# Side-chain replacements in a minibinder against a bacterial DUF4062 domain-containing protein

The target was a bacterial DUF4062 domain-containing protein.

Target sequence: MASLRVFVSSTCYDLSIIRSQIRSFIFSMGYEPIMSDYNDILYDPRIHTHTSCIEEVNTCDLIILVVGSRFGGKAIPEAISKIDFENISEKSKNIESLKKKENISVTQLEILKAVEIDIPIFTFIDNRLYNDHELYEKNKGKLLKIGKKEEIQDLINLIDFPSIDKPETAKFIFEFINFFKTSN

Starting binder sequence: SRYYIAVIDMDKDPPDDWTPADDLTPEEKRRVLEIVRRWMEAQGLFDEEDMTEEERRAQRRLMNLLYSILLAIVEHDGDLLDELEEALD

The predicted pose of the binder on its target:
């Protein structure tokens, strides 16, 4: 009987110390963990490593995502081209928070591939990051109400989000979180 | 829905009524926490005397994350809880 394969994705670099323990725990569950910082991914030397990571999601039965303080590695155009955005739009109305972004991370593509192949996605968000996201949304909403749409990025960049490593990435991380929240 | 989302307070002990496992009883949630605790003890990770505050915080964060992961999976795979308890005897 084939073991279930669990893709583990994380943008939380302060958890790197315990990543080996997460891996060992998944083995103990009777599952096969697939993590990019271990030799779990079969890299095809004819294609970019980002593309190999995305293709490996196709072999997995579920994905675990730990959303953290960093945006992650910027995806190359070849890897982006492996995602069927039309198919995903049929399965998730929240895709607009990710679509047409010039700056998409490999982690975001891994999730988009999981949506495309219709496997369960288990997303875990630190409470501090979630609270900063609420602050971001509250201020974005206030600026939209007063017609300051074009100034939103500059004004939001003045807000200190203690859960974010690099302030310039905050909007990308928070909009990634929006992908998982219902619009109700 | 194919999306399962959990907001984790990694600075606090897991609450009995934590949201990702709404279909699990409080007793089932306590069983999941005990599995995680026993697993961490078996790995030599729990409550070492000479740990720094940073190490203790990291260990608590690991416990909360593993608990949250297992809660979500057990809710999705109902037989797993019994199987894991037998395996960790």
């Amino acid at each position: 009987m084939a073991s279930l394969r669990v893709f583990v994705s994380s943008t939380c670099y302060d958890l790197s110390i315990i990543r080996s323990q997460i891996r060992s725990f998944i083995f103990s569950m009777g599952y096969e963990p697939i993590m990019s910082d271990y030799n779990d991914i079969l890299y095809d030397p004819r294609i970019h490593t980002h593309t190999s990571c995305i293709e490996e999601v196709n072999t997995c039965d579920l994905i675990i995502l730990v959303v953290g303080s960093r945006f992650g590695g910027k995806a190359i155009p070849e890897a982006i081209s492996k995602i069927d955005f039309e198919n995903i739009s049929e399965k998730s109305k929240n895709i607009e928070s990710l679509k047409k972004k010039e700056n998409i991370s490999v982690t975001q593509l891994e999730i988009l591939k999981a949506v495309e192949i219709d496997i369960p996605i288990f997303t875990f968000i630190d409470n501090r990051l979630y609270n900063d996201h609420e602050l971001y949304e509250k201020n974005k909403g206030k600026l939209l109400k007063i017609g300051k749409k074009e100034e939103i990025q500059d004004l939001i960049n003045l807000i200190d989000f203690p859960s974010i490593d690099k302030p310039e990435t905050a909007k990308f991380i928070f909009e990634f979180i929006n992908f998982f929240k219902t619009s109700n | 829905s194919r999306y399962y989302i959990a907001v984790i307070d990694m600075d606090k002990d897991p609450p009995d009524d934590w949201t990702p496992a709404d279909d699990l009883t409080p007793e089932e949630k306590r069983r999941v926490l005990e599995i995680v605790r026993r697993w961490m003890e078996a790995q030599g990770l729990f409550d070492e005397e000479d740990m720094t505050e940073e190490e203790r915080r990291a260990q608590r964060r690991l416990m909360n994350l593993l608990y949250s992961i297992l809660l979500a999976i057990v809710e999705h795979d109902g037989d797993l809880l019994d199987e894991l308890e037998e395996a960790l005897d």

All structures and outcomes described here are computed predictions, plausible but untested by experiment.

## 1. Y3R/R61I

Replacing binder residues Y3 and R61 with arginine and isoleucine left predicted affinity about level with the starting design. R3 gave up the tyrosine's contacts with target I121 and F179 but hydrogen-bonded to target S92 and the K91 backbone. I61 removed a positive charge near target R128 and met L15 and I18. Gains and losses may have cancelled, and neither replacement was kept.

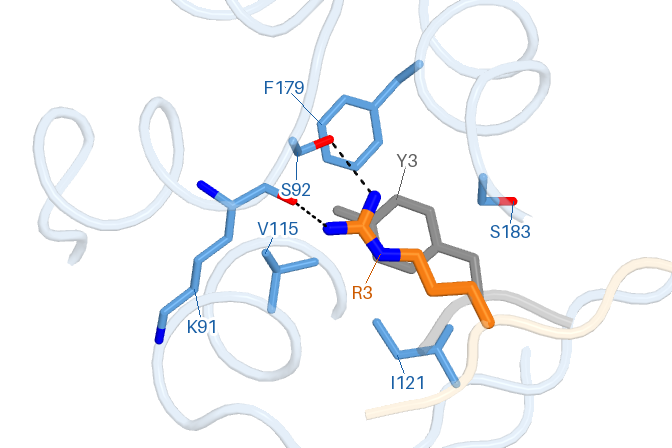
Y3R near target S92, V115, I121 and F179, with the old side chain gray, the new one orange and target residues blue. Here and below, any dashes link polar atoms that lie close in one sampled model; the discussion ignores those that don't recur across predictions.

## 2. L80R

L80R was predicted to stabilize the complex. The loop leucine had only grazed target M29 and Y31, whereas arginine hydrogen-bonded to Y31, suggesting that a long polar side chain suited this spot. Other contacts shifted too, with binder I69 moving from target F124 to I26. This became the best design so far.

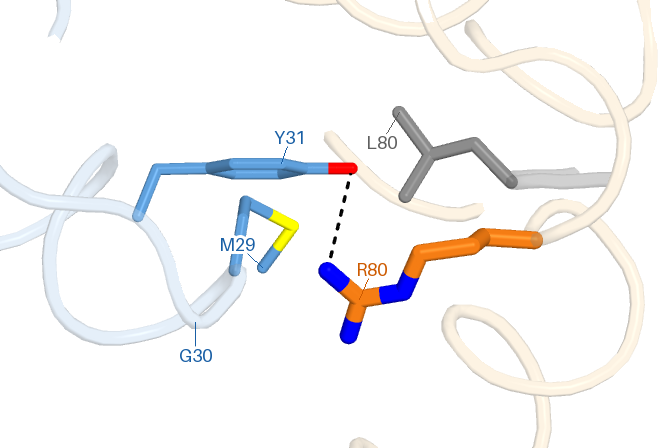
L80R beside target M29, G30 and Y31.

## 3. Y3W/L66F/D77S

Y3W/L66F/D77S had no clear predicted effect and was set aside. W3 extended the tyrosine's contacts to target F180 and S183, and F66 kept target I22 and F25 while adding Q21. The short S77, however, lost the hydrogen bond to target Y31, which may have offset the extra aromatic surface.

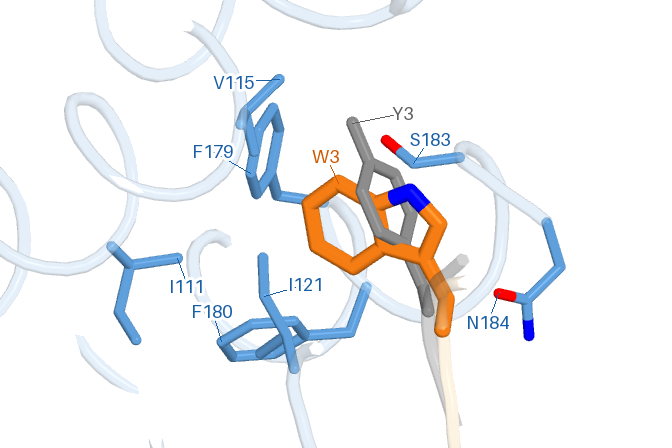
Y3W among target V115, I121, F179, F180 and S183.

## 4. L66I

With L66I, the modelled interface deteriorated. Leucine on the binder's second helix had touched both target I22 and F25, but isoleucine reached only F25. The two are equally large and similarly hydrophobic, so shape was the likely problem: isoleucine branches closer to the backbone. L66 stayed.

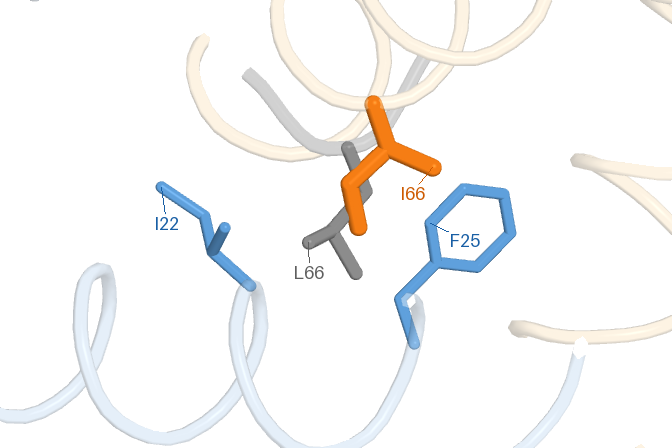
L66I next to target I22 and F25.

## 5. A6V/M10Y/Q43E

Predicted affinity increased with A6V/M10Y/Q43E. V6 kept alanine's backbone hydrogen bonds to target T123 and I125 and its contact with F124; valine favors strands and may have filled this space better. Y10 lay against target D126, which methionine had hardly reached, while position 43 had no consistent target contact before or after. The credit could not be divided, and all three entered the best design so far.

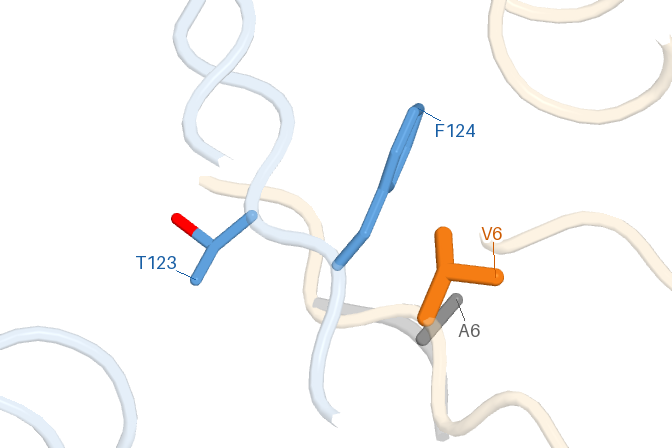
A6V alongside target T123 and F124.

## 6. I73L

I73L left the modelled interface about as good as before. Leucine preserved the contacts with target V6 and Y31 and added target L62, while binder L62 lost touch with target I18. This hydrophobic site apparently accepted either branching pattern, and I73 was retained.

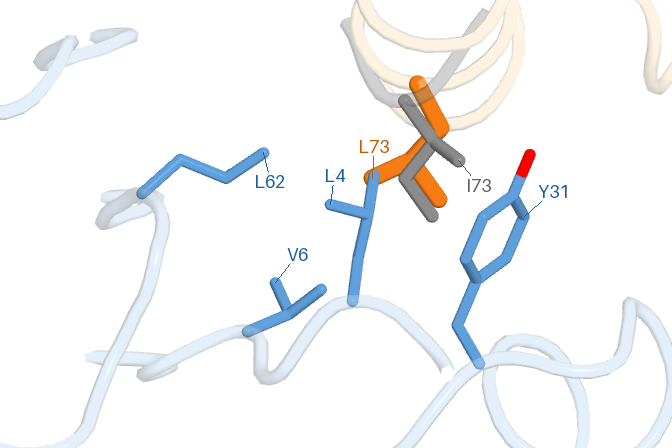
I73L facing target L4, V6, Y31 and L62.

## 7. Y4V

Y4V was predicted to impair binding and was discarded. Valine maintained the backbone hydrogen bonds to target I121 and T123 and still touched F122, so the contacts alone did not explain the result. Possibly the tyrosine ring covered F122 more fully or supported the binder's own fold.

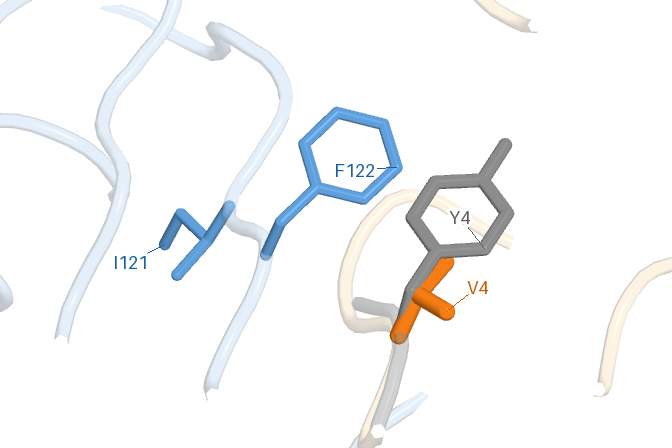
Y4V beside target I121 and F122.

## 8. Y4V/I8L/R61T

The predicted effect of Y4V/I8L/R61T was negative. V4 and L8 preserved their strand pairing and their contacts with target F122 and F124, respectively. T61 met target I18, whereas arginine had only brushed C12 and D14. Since Y4V was unfavorable alone, it may have accounted for the decline. None of the three was kept.

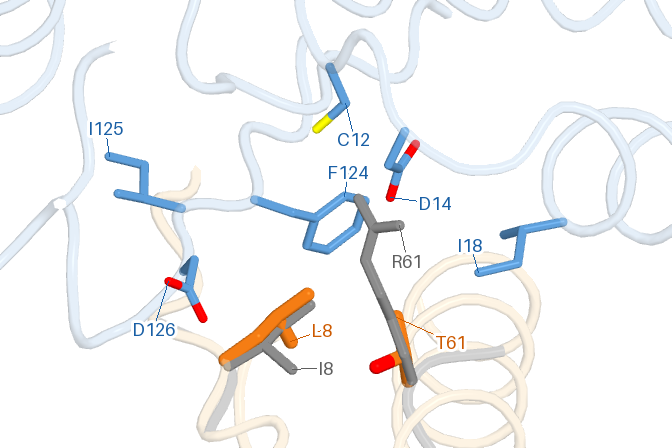
I8L and R61T with target D14, I18, F124 and I125.

## 9. V7F/L66K

V7F/L66K was predicted to destabilize the complex severely and was dropped. F7 retained target Y130 but lost N127. K66 retained target F25 but lost I22, as isoleucine had, and brought a charge to a hydrophobic surface. Binder W39 also lost its hydrogen bond to target S28. The lysine was a plausible cause, although it was not separated from V7F.

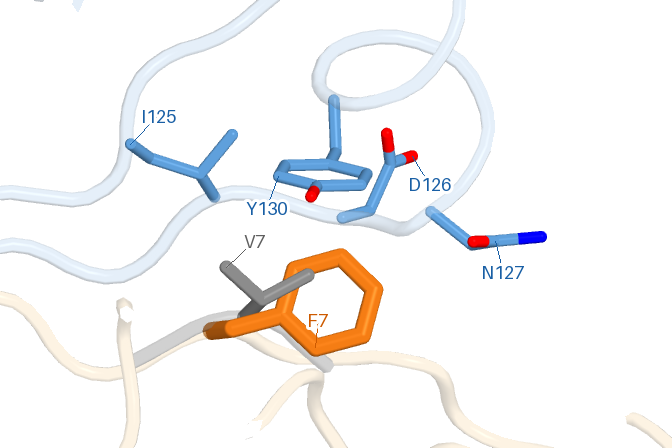
V7F near target N127 and Y130.

## 10. V36I/I69V

Predicted affinity decreased sharply with V36I/I69V, and the pair was rejected. I36 touched target F25 just as valine had. Binder I69 had lain between the target's helix (I22, I26) and sheet (I64, F124); the shorter valine kept I26 and I64 and gained F25, but lost I22 and F124. An underfilled core was one explanation, though crowding by I36 could not be excluded.

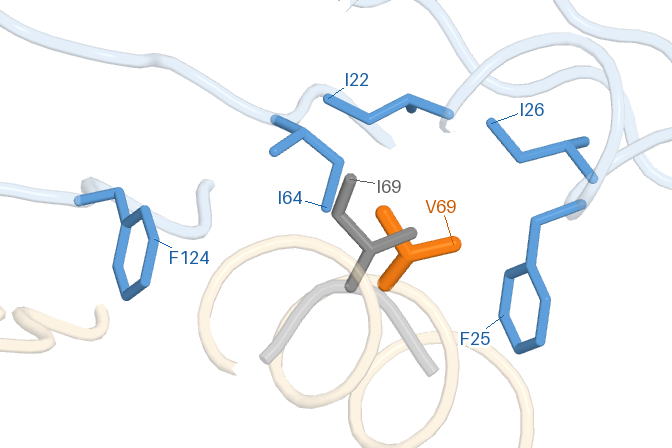
I69V among target I22, F25, I26, I64 and F124.

## 11. R2K/D77E

The modelled interface improved with R2K/D77E. Like arginine, K2 touched target P120 and formed a backbone hydrogen bond with I121. E77 kept the hydrogen bond to target Y31 and, being a methylene longer, also rested against that residue, as binder L84 now did. Better coverage of Y31 may have helped, but neither replacement was tested alone. Both joined the best design so far.

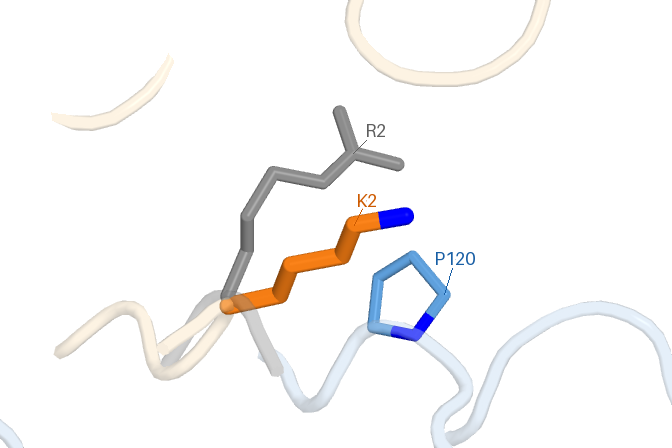
R2K next to target P120.

## 12. I5V/E48S

I5V/E48S made little difference to predicted affinity and was not carried forward. V5 stayed against target F180 and exchanged K181 for I125, so a smaller hydrophobic residue seemed adequate on this strand. Binder position 48, in a loop, had no lasting target contact with either side chain.

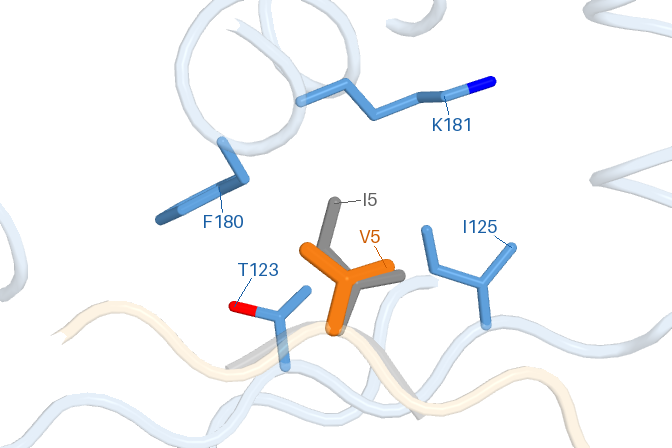
I5V near target I125, F180 and K181.

## 13. I8L/A21M

I8L/A21M was predicted to destabilize the complex. L8 reproduced isoleucine's contact with target F124 and its backbone hydrogen bonds to I125 and N127, and M21 newly reached target F122. Nothing in these contacts explained the decline. Leucine's weaker strand preference might have mattered, but I8L was never tried alone. Neither replacement was adopted.

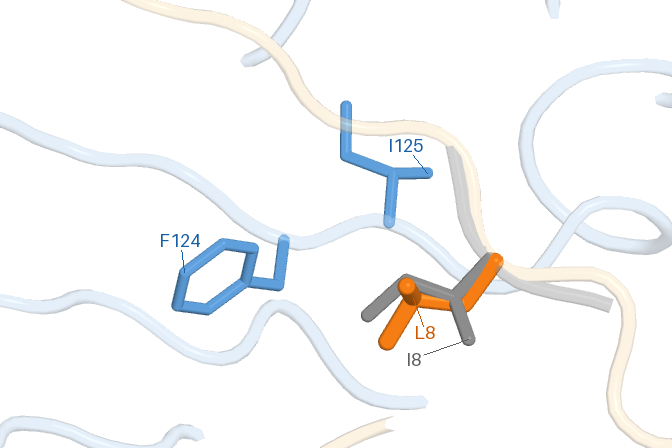
I8L alongside target F124 and I125.

## 14. W39H/A72M

For W39H/A72M, the predicted effect was negative. The smaller H39 still met target S24 and F25 but lost tryptophan's contact and hydrogen bond with S28. M72 kept target F122 and traded I64 for F124, while neighboring binder I69 and I73 lost target I26 and V6. Less aromatic coverage, crowding by methionine or both could have been responsible. W39 and A72 remained.

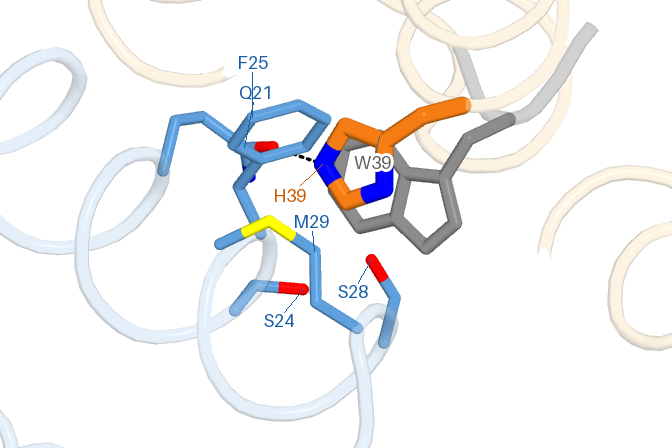
W39H against target S24, F25 and S28.

## 15. I69R

I69R was predicted to impair binding drastically and was rejected. Isoleucine had nestled among target I26, I64 and F124. With arginine, the binder could not be placed reliably, so no new contacts could be read. Burying a long, charged side chain in this hydrophobic groove was probably too costly.

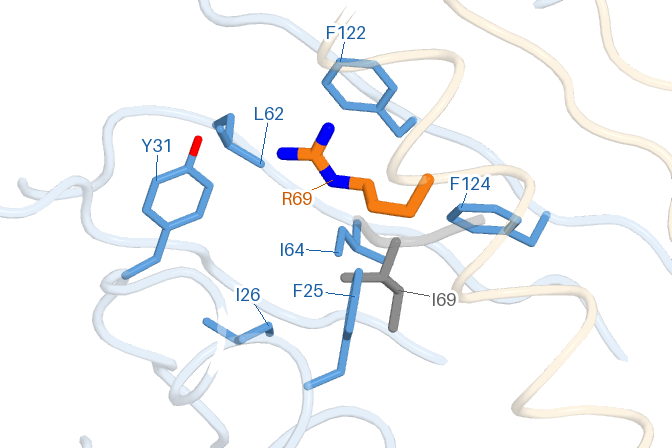
I69R with target I26, I64, F122 and F124.

## 16. I5Y/L70I

Predicted affinity was essentially unchanged by I5Y/L70I. Y5 added target T123 and I125 to the existing F180 and K181 contacts, and I70 touched target F25 and M29 as leucine had. Binder R61 came near the like-charged target R128. The broader contact brought no net benefit, and the best design so far stood.

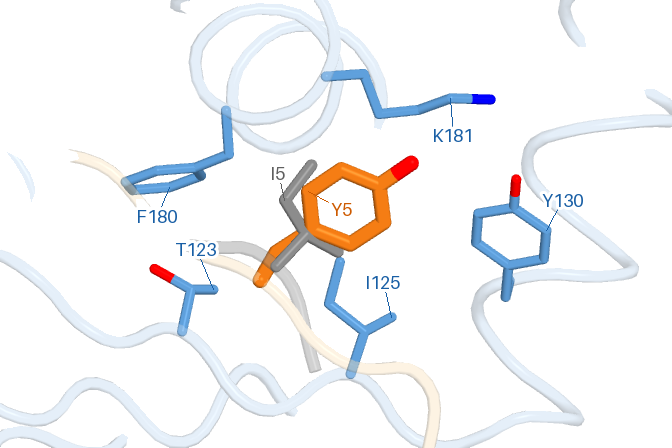
I5Y among target T123, I125, F180 and K181.

## 17. L66K/L70Q

The modelled interface deteriorated greatly with L66K/L70Q, and both leucines were retained. K66 again touched target F25 without reaching I22. Q70 kept target F25 and M29 but presented a polar amide to them, and binder I35 and V36 lost their hold on the same patch. Both variants containing K66 fared very poorly, which suggested, without isolating it, that this site disfavored a charge.

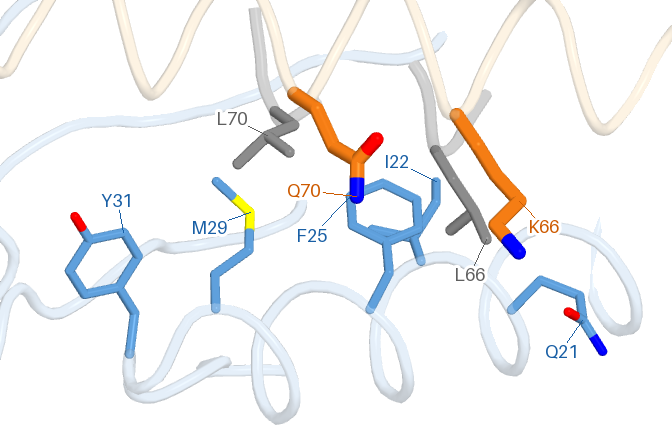
L66K and L70Q facing target I22, F25 and M29.

## 18. A87V

A87V was neutral for predicted binding and was not kept. Alanine on the binder's third helix had only skimmed target S28, and valine made similarly marginal contact with S28 and M29. The position was probably too peripheral for the extra methyl groups to matter.

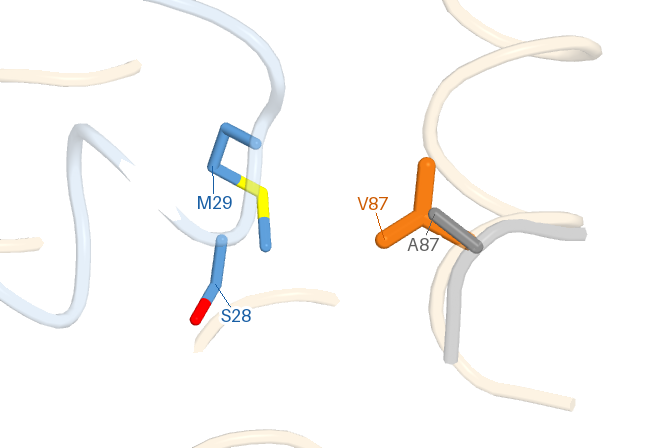
A87V near target S28 and M29.

## The final design and what the target favors

The best design overall was the one from variant 11. It carried R2K/A6V/M10Y/Q43E/D77E/L80R, and its confidently modelled interface was greatly improved over the start.

Final binder sequence: SKYYIVVIDYDKDPPDDWTPADDLTPEEKRRVLEIVRRWMEAEGLFDEEDMTEEERRAQRRLMNLLYSILLAIVEHEGDRLDELEEALD

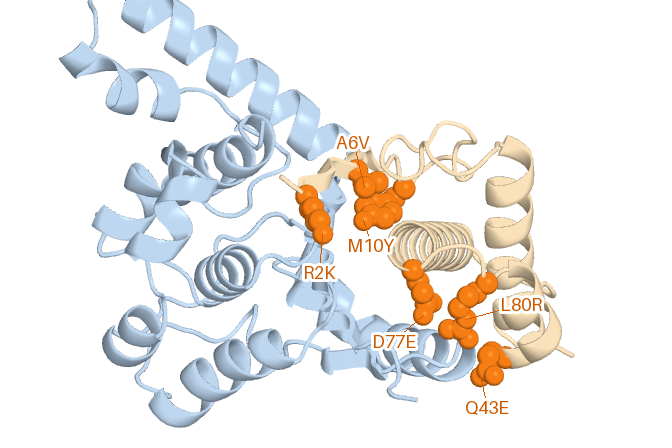
The whole final complex, with the target pale blue, the binder pale orange and side chains that differ from the start as orange spheres.

The predictions favored a binder strand paired with target I121 to N127 through the backbones of residues 2, 4, 6 and 8. Tyrosine was preferred to valine at binder position 4, and the best design had valine at 6 and 7 and isoleucine at 8. Positions 3 and 5 appeared more tolerant.

Beside this strand, the predictions favored close hydrophobic packing from the binder's second helix. Position 69 suited isoleucine, against target I26, I64 and F124, and position 66 suited a nonpolar residue reaching both target I22 and F25, such as leucine. Leucine or isoleucine served at 70 and 73. The best design also kept a small alanine at 72 and W39 over target F25 and S28.

Around target Y31, long polar side chains were favored. L80R was the only single replacement to raise predicted affinity, although its hydrogen bond was not a clear feature of the final model, in which binder E77 bonded to Y31.

The predictions argued most strongly against charge in the hydrophobic core, directly at binder position 69 and by inference at 66. They also disfavored isoleucine at 66 and, less certainly, shortening 69, shrinking 39 or enlarging 72. Additional contacts alone did not reliably improve the modelled interface.